# Study guide: a small helical binder on an ABM domain

## How the starting design sits

The target is an ABM domain-containing protein from the fungus Cylindrobasidium torrendii. The binder is a minibinder of 68 residues, built from three helices. Every structure and every verdict on binding below comes from computation, not from experiment.

Target sequence: MTKPEYLILNVHIVVRPADLEKFWKGLEISASRVIEEKECTLFEISYLENKEKDQVDIYLYEAWTCTVEWFNEVQMNKPYYKPYLEATEKLWKRPREMTISKRFPGKTHLKQTHFVKE

Starting binder sequence: GSVSPEEFEALLNEIEARFGKNMTPEQREFYDAVRDKYERFKDKYPNAAGFKLDLYLLYRRLKRLFGL

Predicted complex (target, then binder):
């Protein structure tokens, strides 16, 4: 008897604009593997650049069907995160922020054709 | 690699004691942000998403930033 949870992971990372290309190259290492995980049902990356503040806010919005315990103990320990973190953690202007929340049942709206791969 | 909350807090306290009056602006800004995150999440260990892993990463980054 499975008790999956429907989780949303929000990640906020701050880098300098000069480090953005380096950050993207590092992120692709893990992102290309995360999107293949059956438990990951949505993976969205966005950014907001403010050159005046020497800052780029990077937001990862991820949907996961798993328990919080499994995510922390199994998913986060997968070895493909290591090269991503080795390439990018030194670029963080501050500690990354990670928050898990639960998706409200019955409140998700998705227009499938909008999310078809381009 | 991992670090316990006790080990992490010991590093923060050591940094404050040894460098608290003589940090560069970069050291001060990063240390303060790390202390703030730690204080917000220490009572949620190990259940906050990614917190255990991030403690390890920040531990290593702090040691490098302060030459420890």

In the starting model, binder helices 2 and 3 do the touching. Helix 2 lies along a target loop running from Trp92 to Arg96: binder Phe30 rests against target Lys93 and Arg94, Ala33 and Val34 sit on Pro95, Lys37 hydrogen-bonds to the backbone of Arg96, and Arg40 forms a salt bridge with Glu97. On helix 3, Ala49 meets target Ile100, Asp54 pairs with Arg96, Leu57 covers Leu85, Leu58 covers Pro95, and Arg61 hydrogen-bonds to the backbone of Glu89 and Trp92.

## Where helix 3 begins

The first variant carries Y45Q, G50F, L53Q and L55Q. Binder Tyr45, in the loop before helix 3, and Leu55 have no lasting contact with the target. Gly50 only grazes target Asn72, Met76 and Met98, and Leu53 only grazes Met76, Leu85 and Arg96. Is binding to the target predicted to be worse or better with these swaps?

Better, by prediction, so all four are carried forward. Phe50 now lies against target Leu9, Met98 and Ile100, and Gln53 against Met76. On helix 2, binder Glu29 also gains a salt bridge with Lys93. A likely reason is that a large hydrophobic side chain suits this greasy patch, though four swaps made together cannot be credited one by one.

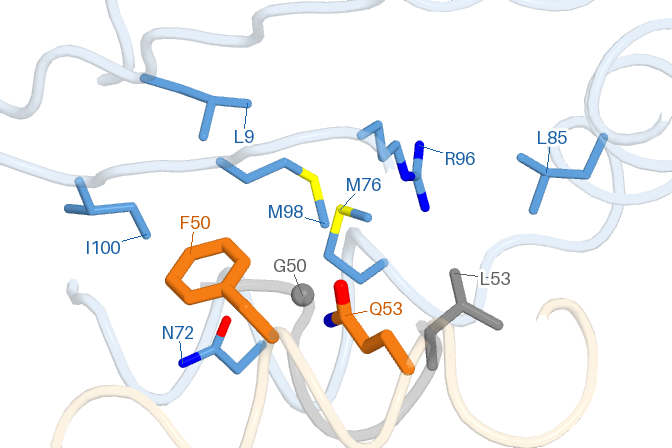
Close-up of G50F and L53Q near target Met76, Met98 and Ile100, with the old side chains gray, the new ones orange and the target's residues blue. Only one of the repeated predictions is pictured each time, with dashes for its possible hydrogen bonds; a bond that most other predictions lack is treated as absent in the text.

## Helix 2 and the loop after it

Next come E26M and E29W. In the best design so far, binder Glu26 forms a salt bridge with target Arg16, while Glu29 pairs with Lys93 and Arg94. Does this variant hold on to the target more tightly?

Seemingly not; its predicted grip loosens greatly, and neither swap is kept. Met26 has no lasting contact, and Trp29 still rests on Lys93 and Arg94 but without a salt bridge. The probable cost is the loss of negative charge facing a basic surface, with the two swaps' shares unknown.

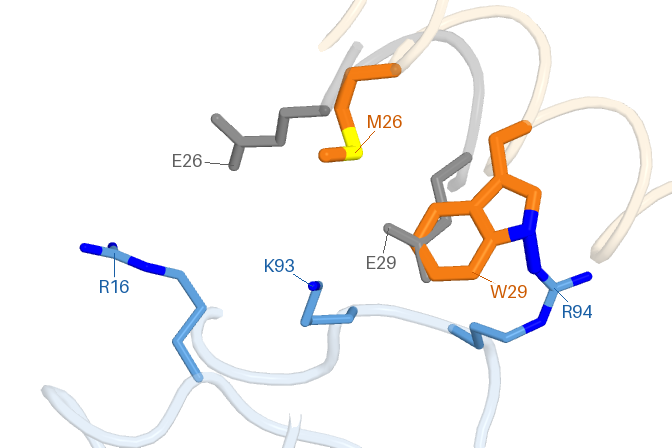
Close-up of E29W and E26M near target Arg16, Lys93 and Arg94.

F30I is a single swap on helix 2. Binder Phe30 lies against target Trp92, Lys93 and Arg94. Is F30I tolerated without loss of predicted affinity?

No, some predicted affinity is lost, and Phe30 stays. Ile30 meets only Lys93, and neighboring Glu29 loses its contacts with Arg94. Presumably the smaller, non-aromatic side chain covers too little of this loop.

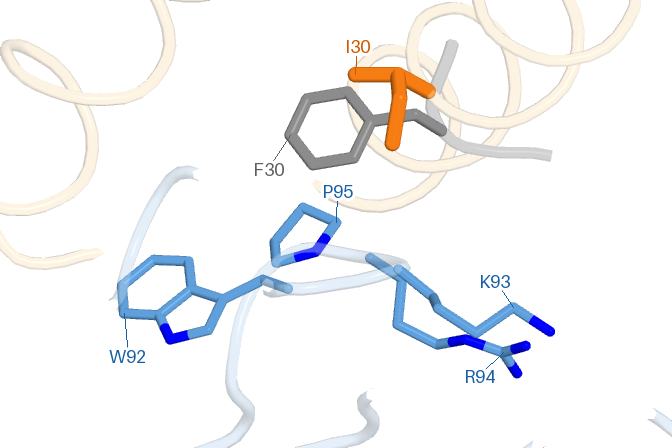
Close-up of F30I near target Trp92, Lys93, Arg94 and Pro95.

P46I falls in the loop between helices 2 and 3, where binder Pro46 has no lasting contact with the target. Does the P46I variant enhance the predicted binding of the binder to the target?

Yes, it is expected to enhance binding, and Ile46 joins the best design so far. Ile46 makes no lasting contact either. Nearby, Ala49 now meets target Asn72, and Phe50 reaches Phe71 and Met76, while Asp54 no longer lies against Arg96. These shifts accompany the gain but do not explain it.

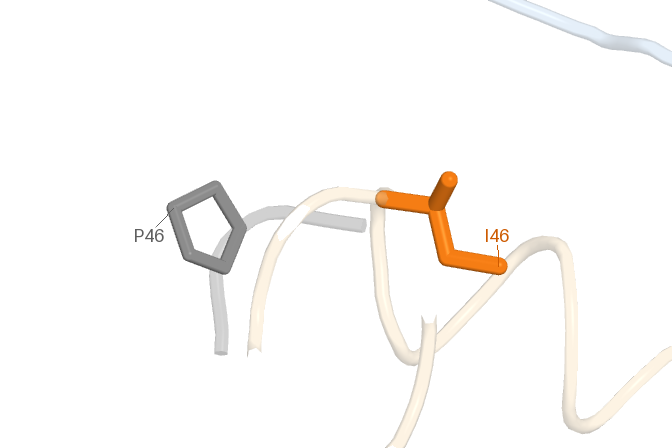
Close-up of P46I, with the old binder laid onto the new pose and no target residue close enough to be drawn.

K37A shortens a side chain midway along helix 2. Binder Lys37 lies against target Pro95 and hydrogen-bonds to the backbone of Arg96. May I ask you to tell me whether the K37A variant is predicted to bind the target less or more avidly than the best design so far?

Far less avidly, by prediction, so Lys37 stays. Ala37 still touches Pro95, but the hydrogen bond is gone, and Glu29 loses its contacts with Lys93 and Arg94. Since this swap stands alone, the missing hydrogen bond is a reasonable suspect: alanine has no polar group to replace it.

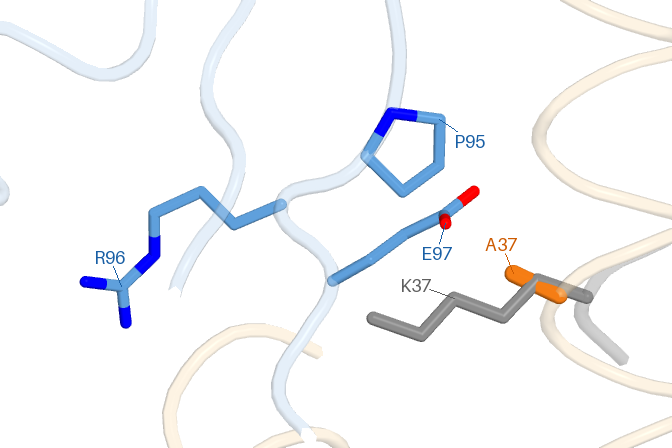
Close-up of K37A near target Pro95, Arg96 and Glu97.

A33F does the opposite, enlarging a small residue on the same helix. Binder Ala33 rests against target Arg94 and Pro95. Is the A33F variant predicted to be worse at binding than the best design so far?

No, the two are predicted to be comparable, and Ala33 is retained. Phe33 meets the same two target residues, Arg94 and Pro95. The extra bulk seems neither to clash badly nor to find anything new.

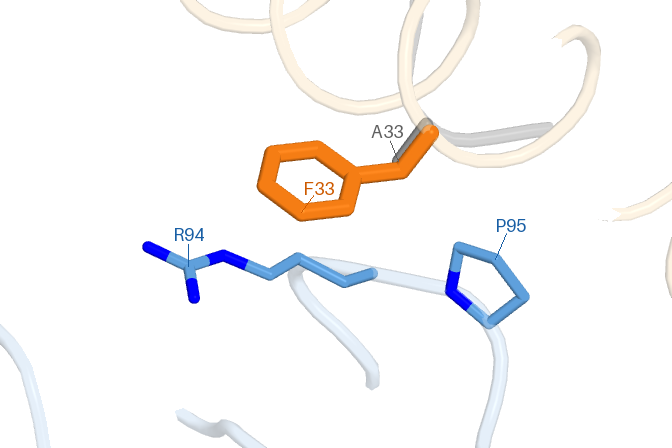
Close-up of A33F near target Arg94 and Pro95.

## Across the three helices

Now take R40G, L57A, L58Y and R64M together. Binder Arg40 forms a salt bridge with target Glu97, and Arg64 forms one with Glu89. Leu57 covers Leu85, and Leu58 sits on Trp92 and Pro95. Is predicted binding worse or better with this set?

Worse, by prediction, and none of the four is kept. Gly40 and Met64 make no lasting contact. Ala57 shifts to Glu89 and Trp92, while Tyr58 keeps Trp92 and Pro95. Losing positive charges opposite target glutamates may well contribute, but the variant cannot separate its swaps.

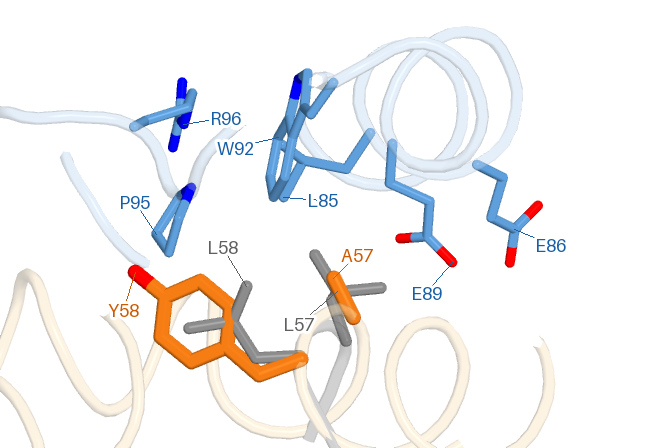
Close-up of L57A and L58Y near target Leu85, Glu89, Trp92 and Pro95.

P5D is on helix 1, where binder Pro5 has no lasting contact with the target. Does the P5D variant hold on to the target more tightly?

Seemingly yes, in the prediction, and Asp5 is carried forward. It touches nothing on the target, and no other contact changes. The interface therefore offers no explanation.

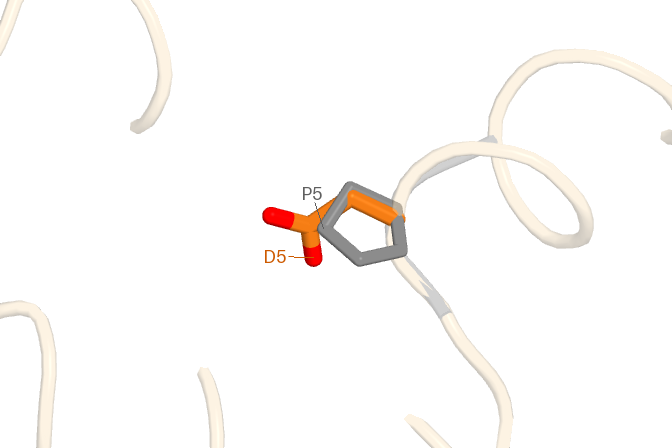
Close-up of P5D, with no target residue close enough to be drawn.

Another combination brings D5P, F30W, K37A and F41Y. Binder Asp5 and Phe41 lack lasting target contacts. Phe30 lies on target Lys93 and Arg94, and Lys37 holds Pro95 and the backbone of Arg96. Is this set tolerated without loss of predicted affinity?

No, much predicted affinity is lost, and the best design so far is unchanged. Trp30 actually spreads over Trp92, Lys93, Arg94 and Pro95, but Ala37 has no lasting contact. K37A alone was already predicted to be very costly, so it probably accounts for part of the loss; the other swaps' shares stay open.

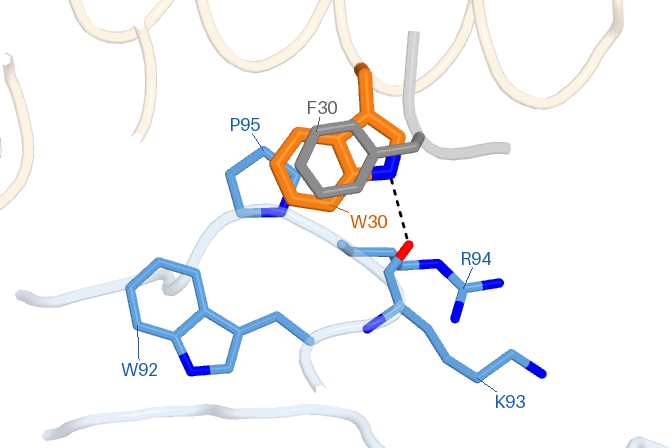
Close-up of F30W near target Trp92, Lys93, Arg94 and Pro95.

A49V and F50G return to the start of helix 3. Binder Ala49 meets target Asn72 and Met76. Phe50 lies among Leu9, Phe71, Met76, Met98, Thr99 and Ile100. Does this variant enhance predicted binding?

No, it is expected to reduce binding, and neither swap is kept. Val49 touches Asn72 and Ile100, but Gly50 merely brushes Met98, and Gln53 loses its hydrogen bonds to Arg96 and the Met76 backbone. The likeliest reason is the loss of Phe50's hydrophobic surface, though A49V came along with it.

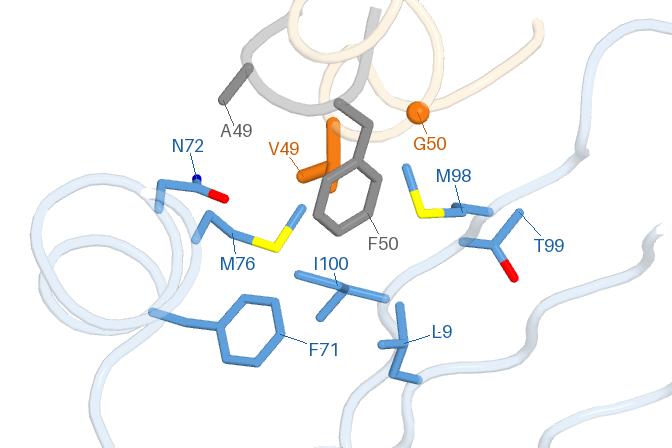
Close-up of F50G and A49V near target Phe71, Asn72, Met76, Met98 and Ile100.

The next variant combines F30W, R40K, L58R and R61Q. Binder Phe30 rests on target Lys93 and Arg94, Arg40 pairs with Glu97, and Leu58 covers Trp92 and Pro95. Arg61 lies on Lys90 and hydrogen-bonds to the backbone of Glu89, Lys90 and Trp92. Is it predicted to bind less or more avidly than the best design so far?

Far less avidly, by prediction, so all four original residues stay. Trp30 again gains contacts, but Lys40 has none that last, Arg58 only skims Arg96, and Gln61 keeps just the hydrogen bond to Glu89. Putting a positive charge where a hydrophobic residue covered Trp92 and Pro95 is one plausible fault among several.

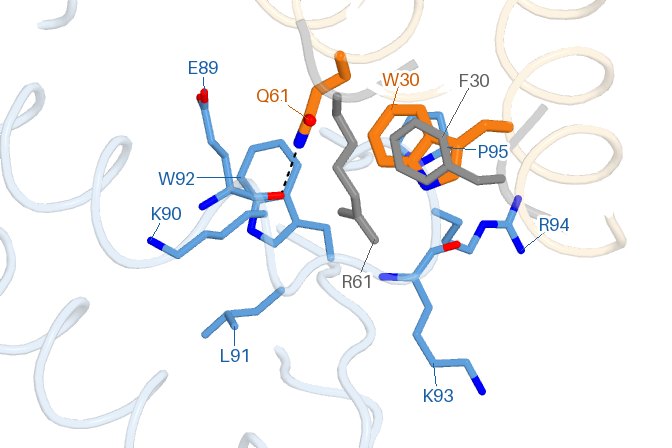
Close-up of F30W and R61Q near target Glu89, Lys90, Trp92, Lys93, Arg94 and Pro95.

F41Y, on helix 2, and L65E, on helix 3, come as a pair. Neither binder Phe41 nor Leu65 has a lasting contact with the target. Is this variant predicted to be worse at binding than the best design so far?

No, it is predicted to be better, and both swaps are carried forward. Tyr41 and Glu65 still touch nothing lasting on the target. Elsewhere, Asn47 meets Met98, and Phe50 trades Leu9 and Phe71 for Arg96 and Glu97, while Glu26 loses its salt bridge with Arg16. The contacts do not settle why the prediction improves.

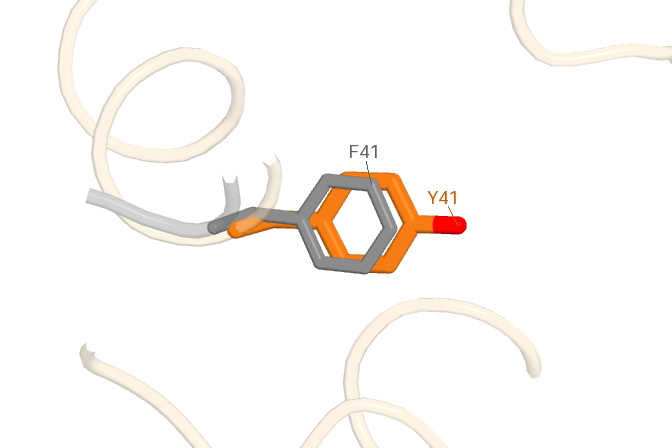
Close-up of F41Y, with no target residue close enough to be drawn.

## Helices 2 and 3 against loop and strand

F30E puts an acid on helix 2 where binder Phe30 lies against target Lys93 and Arg94. Is predicted binding worse or better with F30E?

Far worse, by prediction, so Phe30 remains. Glu30 only skims Lys93, and Ala33 and Lys37 lose their contacts with Arg94 and Pro95 respectively. An acid near basic residues sounds promising, but here its charge apparently does not make up for the lost aromatic surface.

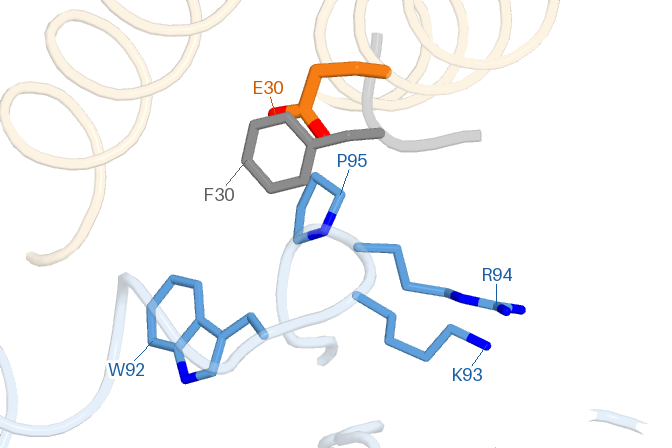
Close-up of F30E near target Trp92, Lys93, Arg94 and Pro95.

E29A, A49P, D54S and L57F arrive together. Binder Glu29 forms a salt bridge with target Arg94, and Asp54 forms one with Arg96 while resting on Trp92. Ala49 meets Asn72 and Met76, and Leu57 covers Leu85 and Glu89. Does this variant hold on more tightly?

Seemingly not; its predicted grip loosens, and no swap is kept. Ala29 has no lasting contact, Ser54 keeps only Trp92, and Pro49 keeps only Asn72. Phe57 adds Glu86 to its old partners. Removing acids that face target arginines probably hurts, but the blame cannot be divided.

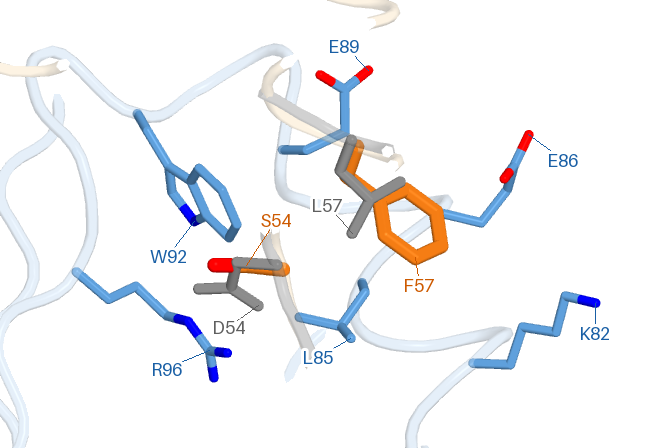
Close-up of L57F and D54S near target Leu85, Glu86, Glu89, Trp92 and Arg96.

V34Y, A49L, F50E and Q53M also form one variant. Binder Val34 sits on target Pro95, and Ala49 on Asn72 and Met76. Phe50 lies against Met76, Arg96, Glu97 and Met98. Gln53 covers Leu85 and hydrogen-bonds to Arg96 and the Met76 backbone. Is this set tolerated without loss of predicted affinity?

No, the predicted loss is large, and the best design so far stands. Tyr34 adds Arg94, and Leu49 keeps Asn72. Glu50 hydrogen-bonds to the Met98 backbone but sits close to Glu97, while Met53 touches Met76 and Met98 without Gln53's hydrogen bonds. Repulsion between the two glutamates is a likely contributor, not a proven sole cause.

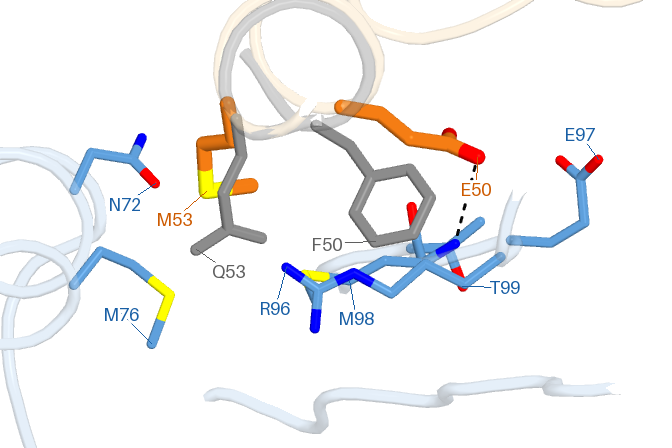
Close-up of F50E and Q53M near target Met76, Arg96, Glu97 and Met98, with the old binder laid onto the new pose.

E29D trims one side chain on helix 2. Binder Glu29 rests against target Arg94 and forms a salt bridge with it. Does the E29D variant enhance predicted binding?

No, binding is predicted to be essentially unaltered, and Glu29 is retained. Asp29 makes no lasting contact, yet little changes. It keeps the negative charge on a shorter side chain, which may be enough here; the direct salt bridge does not look essential.

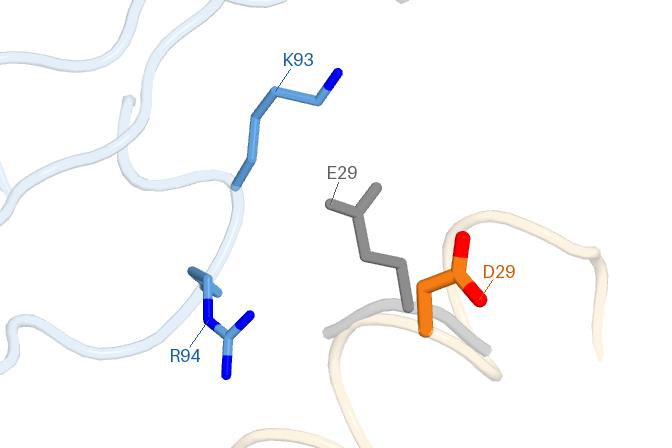
Close-up of E29D near target Lys93 and Arg94.

L58R and R61K sit on helix 3. Binder Leu58 covers target Trp92 and Pro95, while Arg61 lies on Lys90 and hydrogen-bonds to the backbone of Glu89 and Trp92. Is this pair predicted to bind less or more avidly than the best design so far?

Far less avidly, by prediction, and neither swap is kept. Arg58 gains a salt bridge with Glu89 and keeps Trp92, but loses Pro95. Lys61 still hydrogen-bonds to backbone, now at Lys90 and Trp92. Phe30 loses its contacts with Lys93 and Arg94. Perhaps a charged residue is a poor replacement for leucine here, though R61K may share the blame.

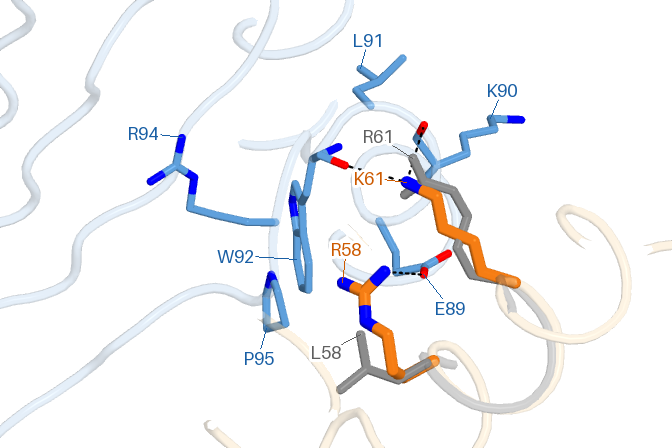
Close-up of R61K and L58R near target Glu89, Lys90, Trp92 and Pro95.

The best design overall is the one that gained F41Y and L65E. It also carries Y45Q, G50F, L53Q, L55Q, P46I and P5D, and it is predicted to bind far better than the start.

Final binder sequence: GSVSDEEFEALLNEIEARFGKNMTPEQREFYDAVRDKYERYKDKQINAAFFKQDQYLLYRRLKREFGL

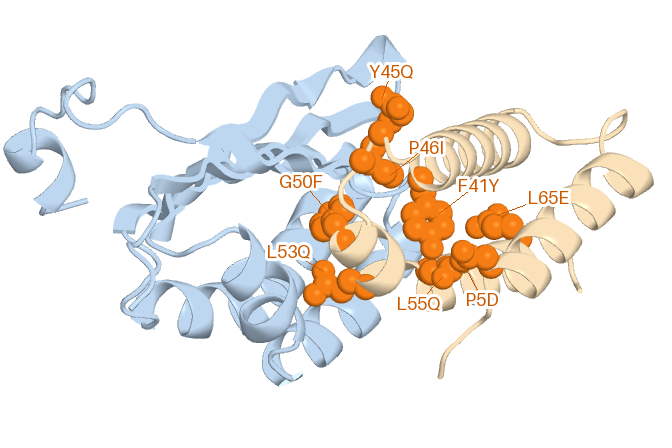
The whole final complex, with the target pale blue, the binder pale orange and the side chains that differ from the start shown as orange spheres.

## What this target wants from a binder

The predictions favor a helix 2 that covers the target's Trp92 to Arg96 loop. Position 30 wants phenylalanine: isoleucine and glutamate each fail alone, while tryptophan appears only in losing mixtures and stays unresolved. Position 37 wants lysine, since alanine alone is very costly. Position 33 accepts alanine or phenylalanine. Position 29 accepts either acid; its alanine and tryptophan versions were tried only in mixtures that lost.

On helix 3, a large hydrophobic residue at position 50 looks favorable beside Met76 and Met98. Leucine at 58, over Trp92 and Pro95, and arginine at 61, reaching the nearby backbone, also look worth keeping. The same goes for Arg40 opposite Glu97, Asp54 opposite Arg96 and Gln53 with its hydrogen bonds. All of this rests on combined swaps, so it is weaker evidence than that for Phe30 and Lys37.

What to avoid, by the same predictions, is trading the aromatic at 30 for an acid, losing the lysine at 37, or, more tentatively, placing an acid at 50 near Glu97 or a positive charge at 58. Finally, positions away from the interface deserve attention: P46I and P5D each improve the prediction alone, for reasons the contacts do not reveal.